The target is a cytochrome from Enterobacteriaceae.

Target sequence: MTNETKPLTDFDQMMKDLSAENKPVEFGKYTFYVRPMTVAEYNIHTENDDKLSRDEETIFRCTMNKDGSQMFTNIEQVKLLNVQLRRVLIGNIAHLTLYIDPAVFEKK

Starting minibinder sequence: SAREEIRRLFDEIAEVVRRNAEPEDAEDVVGFIDYVRERYENGLSSVEGLGLLADKLIHMAWFAMDDREAYNEAKSLILRLAELIALQ

The two are predicted to dock like this:
């Protein structure tokens, strides 16, 4: 039986690089990390008419540990968050997802 | 005039958002509406730039709202706003 570490694929390397860029979000003395939604995740979010459910699912998918791993291991953990923290997390995820560099809309 | 209609649309969009989102979520969207209004009124963005900001506003509205029909109303108003701005 061989216990070899395989080299990262190009996809694996991309995911590692993107997790290192996750945005820190402060809440009291705690720090959370968030990433933007992917296109597929955005489509799932926007097609769900149940705001509570879509926000919980997006928080579940897009909230990271500092090391880039997913913070929540199941969605029931997200349901335990207080309202203010949920609002802060989803707001920051939305902001990252919809960000437009100001230079794109500045007058020439 | 088109400028008067554009000003009414900013107000009308804000009203739809306020009626159809939790107050704190509505404040975020209305704050962005006010940002876009400021850029329009003061000539701080091109027509194309205002179009991109209007597109972002449509997406922000859905993040705030819990009713698809209210969202479709807001979206329709925002698209009309963008159309009028593009004709300027």
């Amino acid at each position: 039986m061989t216990n070899e570490t395989k080299p990262l694929t190009d996809f694996d390397q991309m995911m590692k690089d993107l997790s290192a860029e996750n945005k820190p979000v402060e809440f009291g003395k705690y720090t959370f990390y968030v990433r933007p939604m992917t296109v597929a995740e955005y489509n799932i979010h926007t097609e769900n008419d149940d705001k509570l459910s879509r926000d919980e699912e997006t928080i579940f998918r897009c909230t990271m540990n500092k090391d880039g791993s997913q913070m929540f291991t199941n969605i029931e953990q997200v349901k335990l968050l207080n309202v203010q923290l949920r609002r802060v997390l989803i707001g920051n995820i939305a902001h990252l997802t919809l960000y437009i560099d100001p230079a794109v809309f500045e007058k020439k | 005039s088109a400028r008067e209609e554009i000003r009414r649309l900013f107000d009308e969009i804000a009203e739809v958002v306020r009626r159809n989102a939790e107050p704190e979520d509505a404040e975020d969207v209305v704050g962005f509406i006010d940002y876009v209004r400021e850029r329009y009124e003061n000539g701080l963005s091109s027509v194309e730039g205002l179009g991109l900001l209007a597109d972002k506003l449509i997406h922000m509205a859905w993040f705030a709202m819990d009713d698809r029909e209210a969202y479709n109303e807001a979206k329709s108003l925002i698209l009309r706003l963008a159309e009028l701005i593009a004709l300027q």

All structures and effects on binding described here are computed rather than measured.

The first mutant has arginine in place of the binder's Trp62, in helix 3, and its predicted affinity is higher. Tryptophan rested against the target's Thr46, Asp49 and Arg54. Arginine keeps the hydrogen bond to the Thr46 backbone, adds one to the Asn48 backbone and forms a salt bridge with Asp49. These polar gains probably outweigh the like charge of nearby Arg54. This mutant becomes the working design.

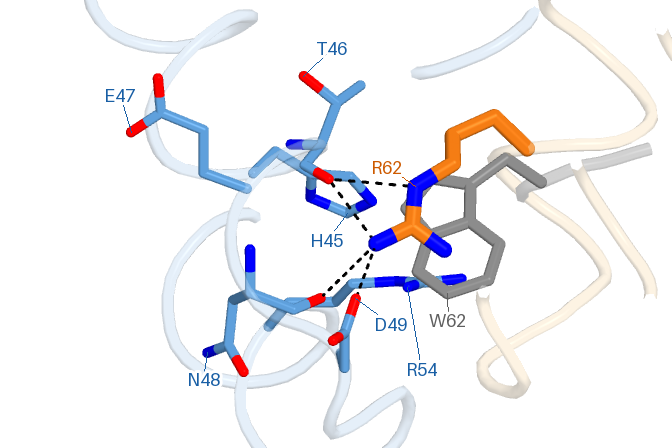
Arginine in place of Trp62 near target Thr46, Asn48, Asp49 and Arg54, with the old side chain gray, the new one orange and target residues blue. Each close-up shows one of several predicted models, with close polar atoms joined by dashes; the discussion ignores those that don't recur across predictions.

With tyrosine in place of Asp25 in helix 2 and alanine in place of Lys56 in helix 3, the binder is predicted to bind much more weakly. Asp25 formed salt bridges with the target's Lys51 and Arg87, while Lys56 lay against Leu98 and Ile100. The mutant has no reliable modelled position on the target, and either loss could be responsible.

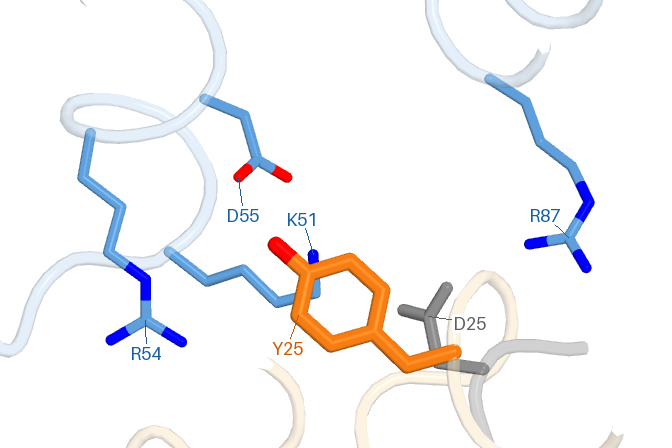
Tyrosine in place of Asp25, overlaid on the earlier pose, near target Lys51 and Arg87.

Threonine in place of Ser46 and serine in place of Asp66, both in binder loops, are together expected to enhance affinity. Threonine, larger by a methyl group, settles against the target's Lys107, which serine only grazed. Ser66 gives up aspartate's packing on Lys51 but also removes a negative charge near the target's Asp49. Either mutation may help, and both are carried forward.

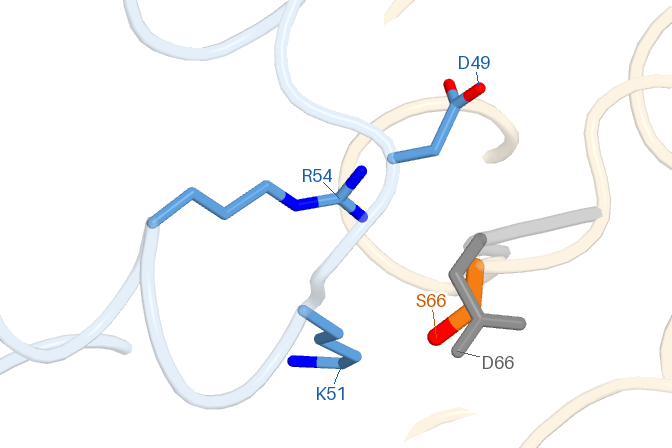
Serine in place of Asp66 near target Asp49, Lys51 and Arg54.

Predicted affinity is far lower with glutamate in place of Asp25 and arginine in place of Phe63, and no convincing complex emerges. Glutamate keeps the charge that paired with the target's Lys51 and Arg87. Arginine brings a charge into the largely nonpolar pocket of Met37, Tyr42, His45, Ala94 and Leu98 that phenylalanine filled from helix 3. It is the likelier cause, though neither mutation is tested alone.

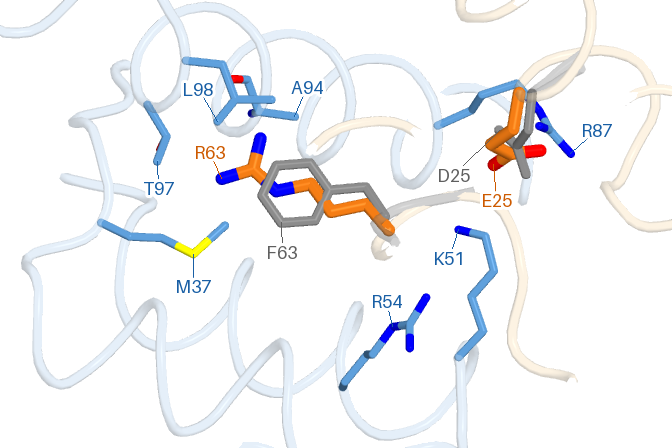
Arginine in place of Phe63 and glutamate in place of Asp25, overlaid on the earlier pose, with target Met37, Lys51, Arg87, Ala94 and Leu98.

Isoleucine in place of Arg62 is expected to reduce affinity sharply. It still touches the target's Thr46, and its backbone still bonds to Arg54, but the salt bridge to Asp49 and the hydrogen bonds to the Thr46 and Asn48 backbones disappear. Nonpolar contact alone appears insufficient here.

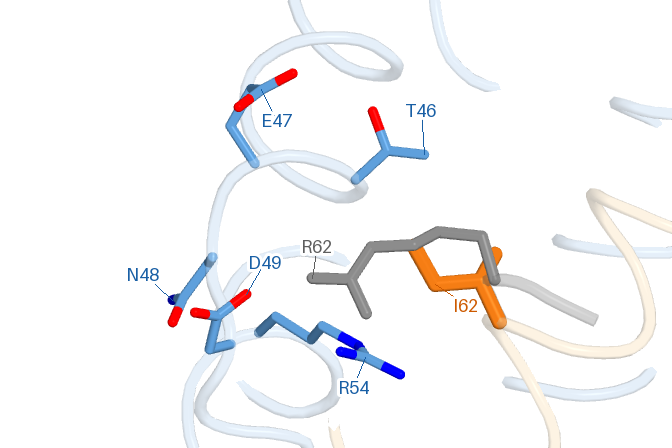
Isoleucine in place of Arg62 near target Thr46, Asn48, Asp49 and Arg54.

Asparagine in place of Arg39, in helix 2, leaves predicted affinity about the same. The shorter side chain withdraws from the target's Phe105, while the binder's Thr46 gains a backbone hydrogen bond to that residue. The changes may offset each other, or both may matter little. The working design keeps Arg39.

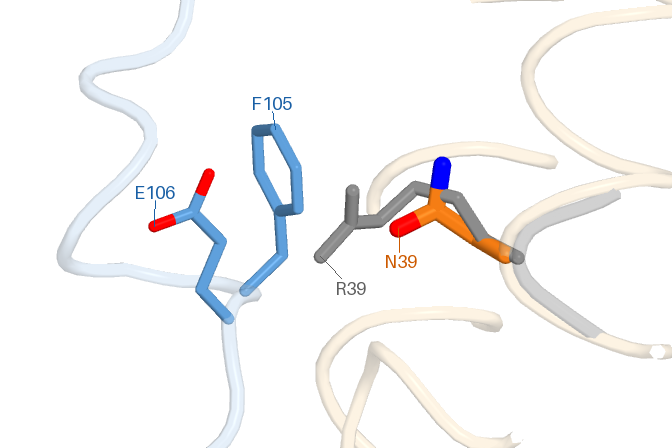
Asparagine in place of Arg39 near target Phe105 and Glu106.

A mutant with glutamine in place of Thr46 and serine in place of Ala64, in helix 3, is predicted to bind far worse. Glutamine still meets the target's Lys107, and position 64 remains at the fringe of the interface. However, the binder's Leu44 and Ser45 lose their hydrogen bonds to the backbones of Lys107 and Phe105. A disturbed loop may be the cost, which new packing of the binder's Leu52 on Phe105 does not repay.

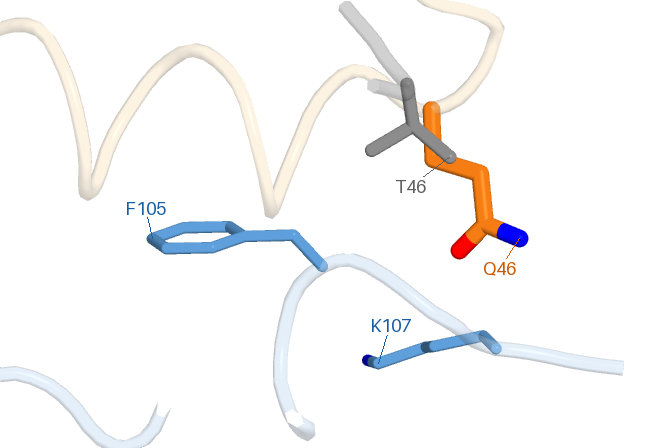
Glutamine in place of Thr46 near target Phe105 and Lys107.

Tryptophan in place of the loop residue Met65, with lysine in place of Arg68 in helix 4, gives much lower predicted affinity and no dependable binding geometry. The Met65 backbone bonded to the target's Arg54, and Arg68 engaged Asp49 and the Glu47 backbone. Tryptophan may crowd the loop, or lysine may fail to reproduce arginine's reach.

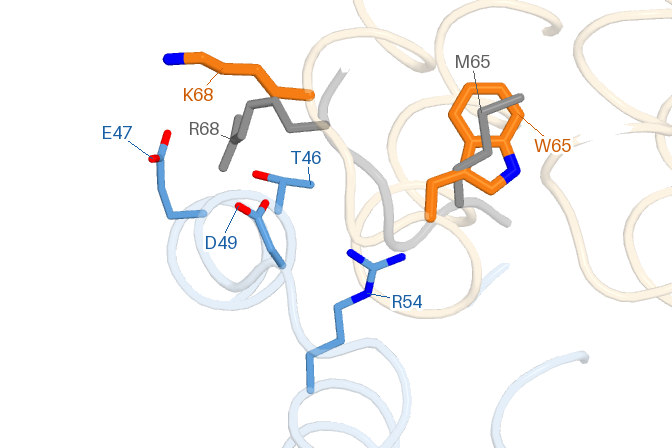
Lysine in place of Arg68 and tryptophan in place of Met65, overlaid on the earlier pose, near target Glu47, Asp49 and Arg54.

With alanine in place of the loop residue Ser45 and methionine in place of Phe63, the binder is predicted to bind more tightly. Alanine trades serine's hydrogen bond for packing on the target's Phe105, and the binder's Thr46 now bonds to the Phe105 backbone. Methionine occupies the same pocket as phenylalanine, losing touch with Leu98 but adding a backbone hydrogen bond to Lys51. The binder's Arg68 lets go of Glu47. Nonpolar side chains seem to suit both sites, though their contributions cannot be separated. Both mutations join the working design.

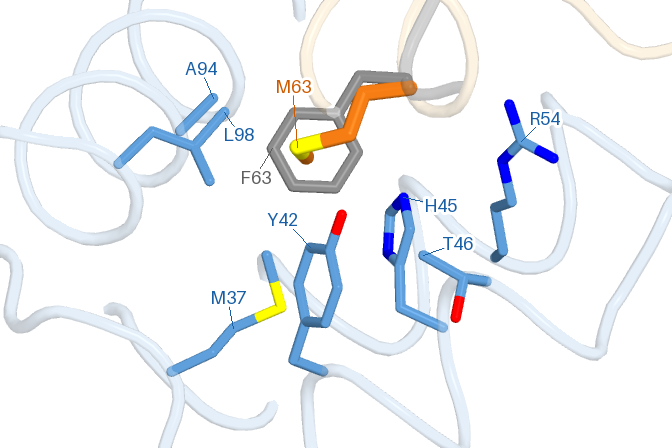
Methionine in place of Phe63 among target Met37, Tyr42, His45, Ala94 and Leu98.

Valine in place of Tyr35, in helix 2, and tryptophan in place of Arg62 are expected to reduce affinity greatly. Valine removes an aromatic ring that lay on the target's Phe105, and tryptophan cannot form the salt bridge to Asp49. The binder's placement becomes uncertain. Since the starting design docked with Trp62, the loss of Tyr35 probably contributes.

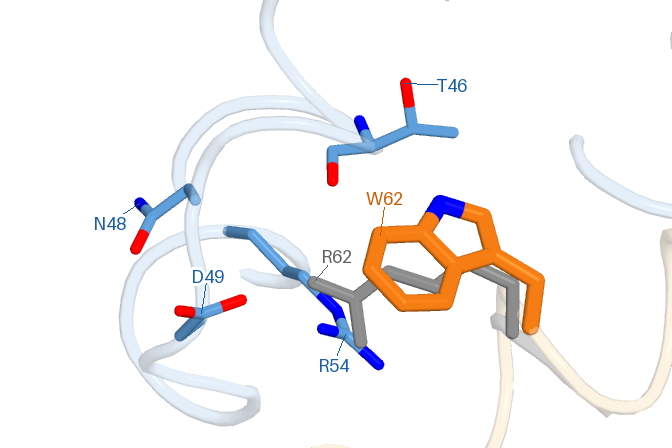
Tryptophan in place of Arg62 near target Thr46, Asp49 and Arg54.

Predicted affinity is lower with tyrosine in place of Glu24, in helix 2, and methionine in place of Thr46. Tyrosine preserves packing on the target's Arg87 but forfeits the salt bridge. Methionine makes no lasting contact, and the neighboring Leu44 and Ala45 lose their hold on the target's Lys107 and Phe105. As with glutamine, a longer residue at position 46 accompanies a loosened loop.

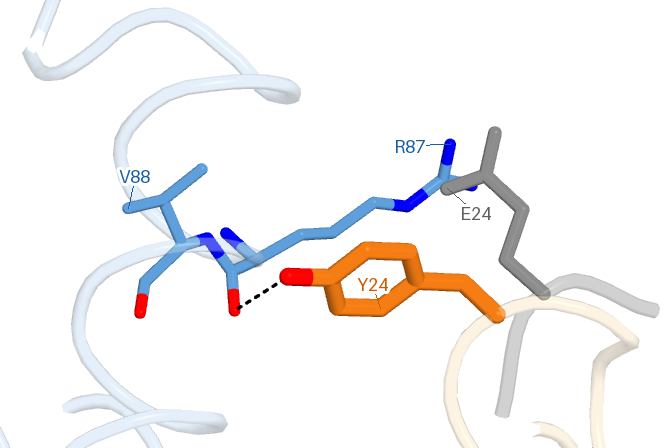
Tyrosine in place of Glu24 near target Arg87 and Val88.

The mutant with leucine in place of Ser66 is predicted to bind much worse, and it finds no well-defined position on the target. Serine only brushed the target's Asp49, Lys51 and Arg54, so lost contacts explain little. Aspartate and serine both allow a complex, which suggests that a bulky hydrophobic group is unsuited to these charged surroundings or to the loop's shape.

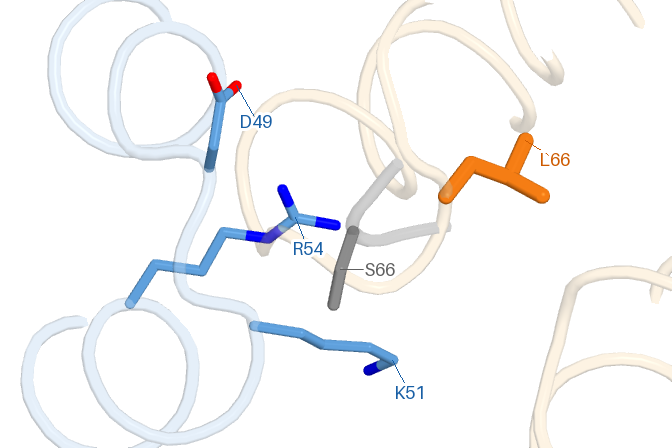
Leucine in place of Ser66, overlaid on the earlier pose, near target Asp49, Lys51 and Arg54.

Leucine in place of Gly49, in helix 3, lowers predicted affinity steeply. It packs on the target's Val104 and Phe105, where glycine made almost no contact, but the binder's Ala45 and Thr46 lose their contacts with Phe105 and Lys107. Glycine probably leaves the space this target segment needs to lie against the binder's loop.

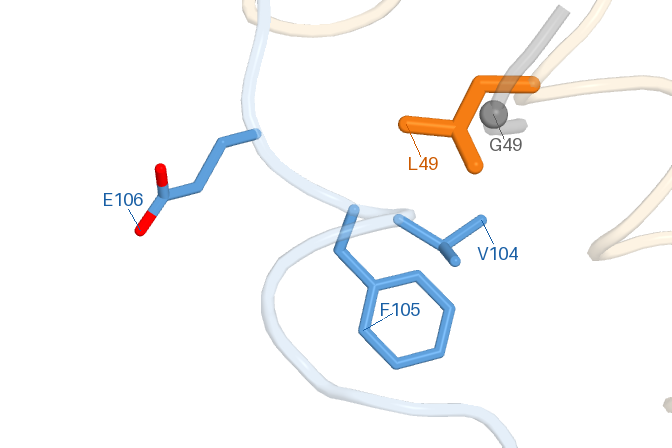
Leucine in place of Gly49 near target Val104 and Phe105.

Phenylalanine in place of Leu53, also in helix 3, is predicted to bind far more weakly. Both residues pack on the target's Phe105. The binder gains contacts from Phe32 to Phe105, Leu52 to Val104 and Arg39 to Glu106, while Ala45 loses Phe105. These changes do not readily explain so large a drop, although the bigger ring may shift Phe105 from its preferred seat.

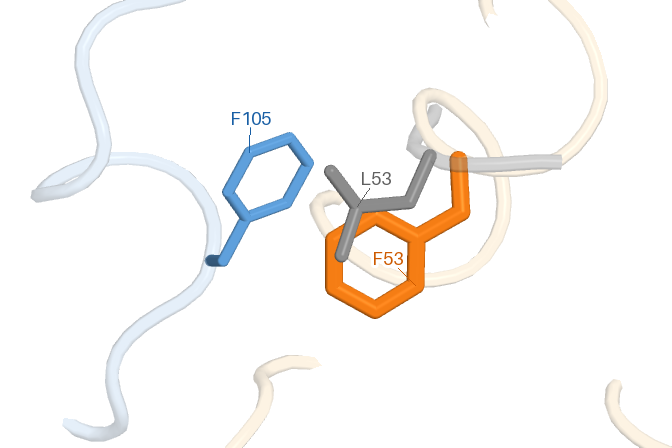
Phenylalanine in place of Leu53 beside target Phe105.

Lysine in place of Arg39 and glutamine in place of Arg68 are together expected to reduce affinity. Lysine, unlike the arginine it replaces, forms a salt bridge with the target's Glu106. Neutral glutamine gives up the one with Asp49, and the binder's Met63 loses its backbone bond to Lys51. Because position 39 tolerated asparagine, the loss at position 68 is the more plausible cause.

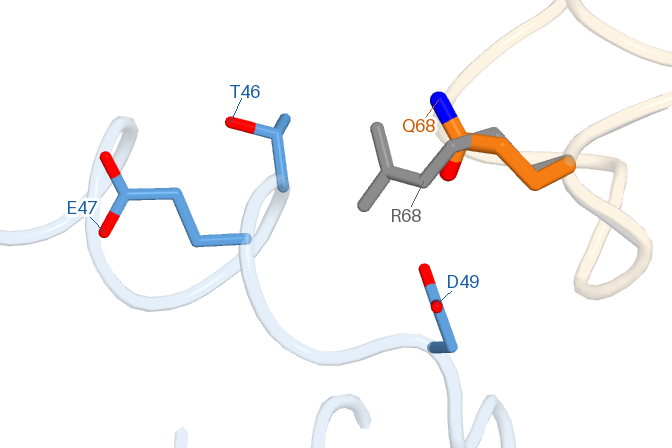
Glutamine in place of Arg68 near target Thr46, Glu47 and Asp49.

Predicted affinity is essentially unchanged by aspartate in place of the loop residue Gly43. Aspartate packs and forms a salt bridge with the target's Lys107, which glycine scarcely reached. Such a pair may gain little over the interactions both charges already make with water. The working design keeps Gly43.

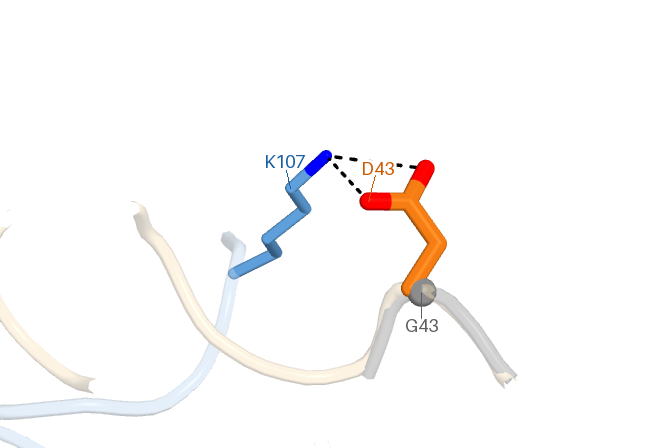
Aspartate in place of Gly43 beside target Lys107.

With lysine in place of Asp25 and alanine in place of Leu52, in helix 3, predicted affinity is far lower and no trustworthy complex forms. Lysine puts a like charge where aspartate paired with the target's Lys51. Leu52 only skimmed the target's Ile100 and Val104, but it may support the binder's fold, so charge reversal need not be the whole explanation.

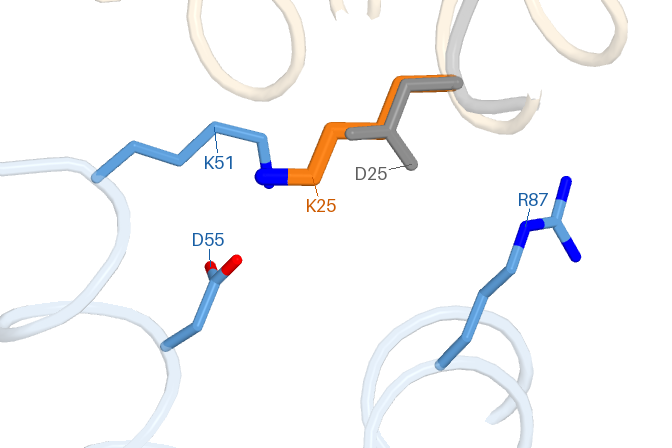
Lysine in place of Asp25, overlaid on the earlier pose, near target Lys51, Asp55 and Arg87.

The best design overall carries alanine in place of Ser45, threonine in place of Ser46, arginine in place of Trp62, methionine in place of Phe63 and serine in place of Asp66. It is predicted to bind far better than the starting design, with a confidently modelled interface.

Final sequence: SAREEIRRLFDEIAEVVRRNAEPEDAEDVVGFIDYVRERYENGLATVEGLGLLADKLIHMARMAMSDREAYNEAKSLILRLAELIALQ

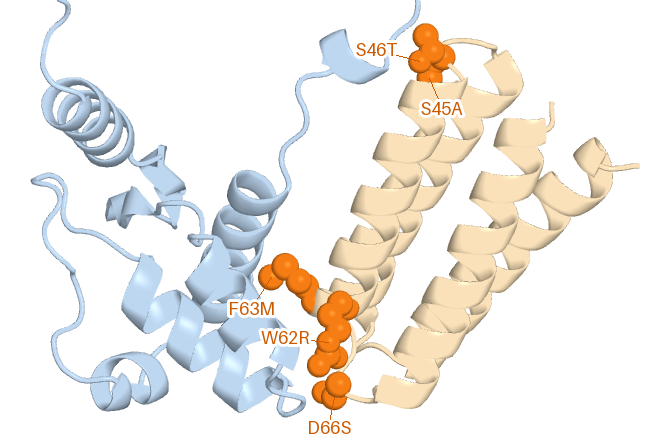
The final complex, with the target pale blue, the binder pale orange and side chains that differ from the start as orange spheres.

The predictions favor a binder that meets the target's Asp49 with arginines at positions 62 and 68, and its Arg87 and Lys51 with acidic residues at 24 and 25. Of these, only position 62 is tested alone, and arginine outperforms both tryptophan and isoleucine there. Position 63 appears to need a nonpolar side chain such as methionine for the pocket around the target's Met37 and Tyr42. Nearby, the binder's His59 and Lys56 contact Tyr42, Leu98 and Ile100, and the backbones at 62, 63 and 65 bond to Arg54.

Around the target's Phe105 and Lys107, the predictions favor a close fit: Tyr35 and Leu53 for packing, small Ala45 and Thr46 in a loop that makes backbone hydrogen bonds, and glycine at 49. Position 66 is best kept small and polar. The changes to avoid are added bulk at 49, 53 or 66 and, less certainly, long side chains at 46, a charge at 63 or replacement of Asp25. Extra contacts bring no predicted benefit when they displace those already in place.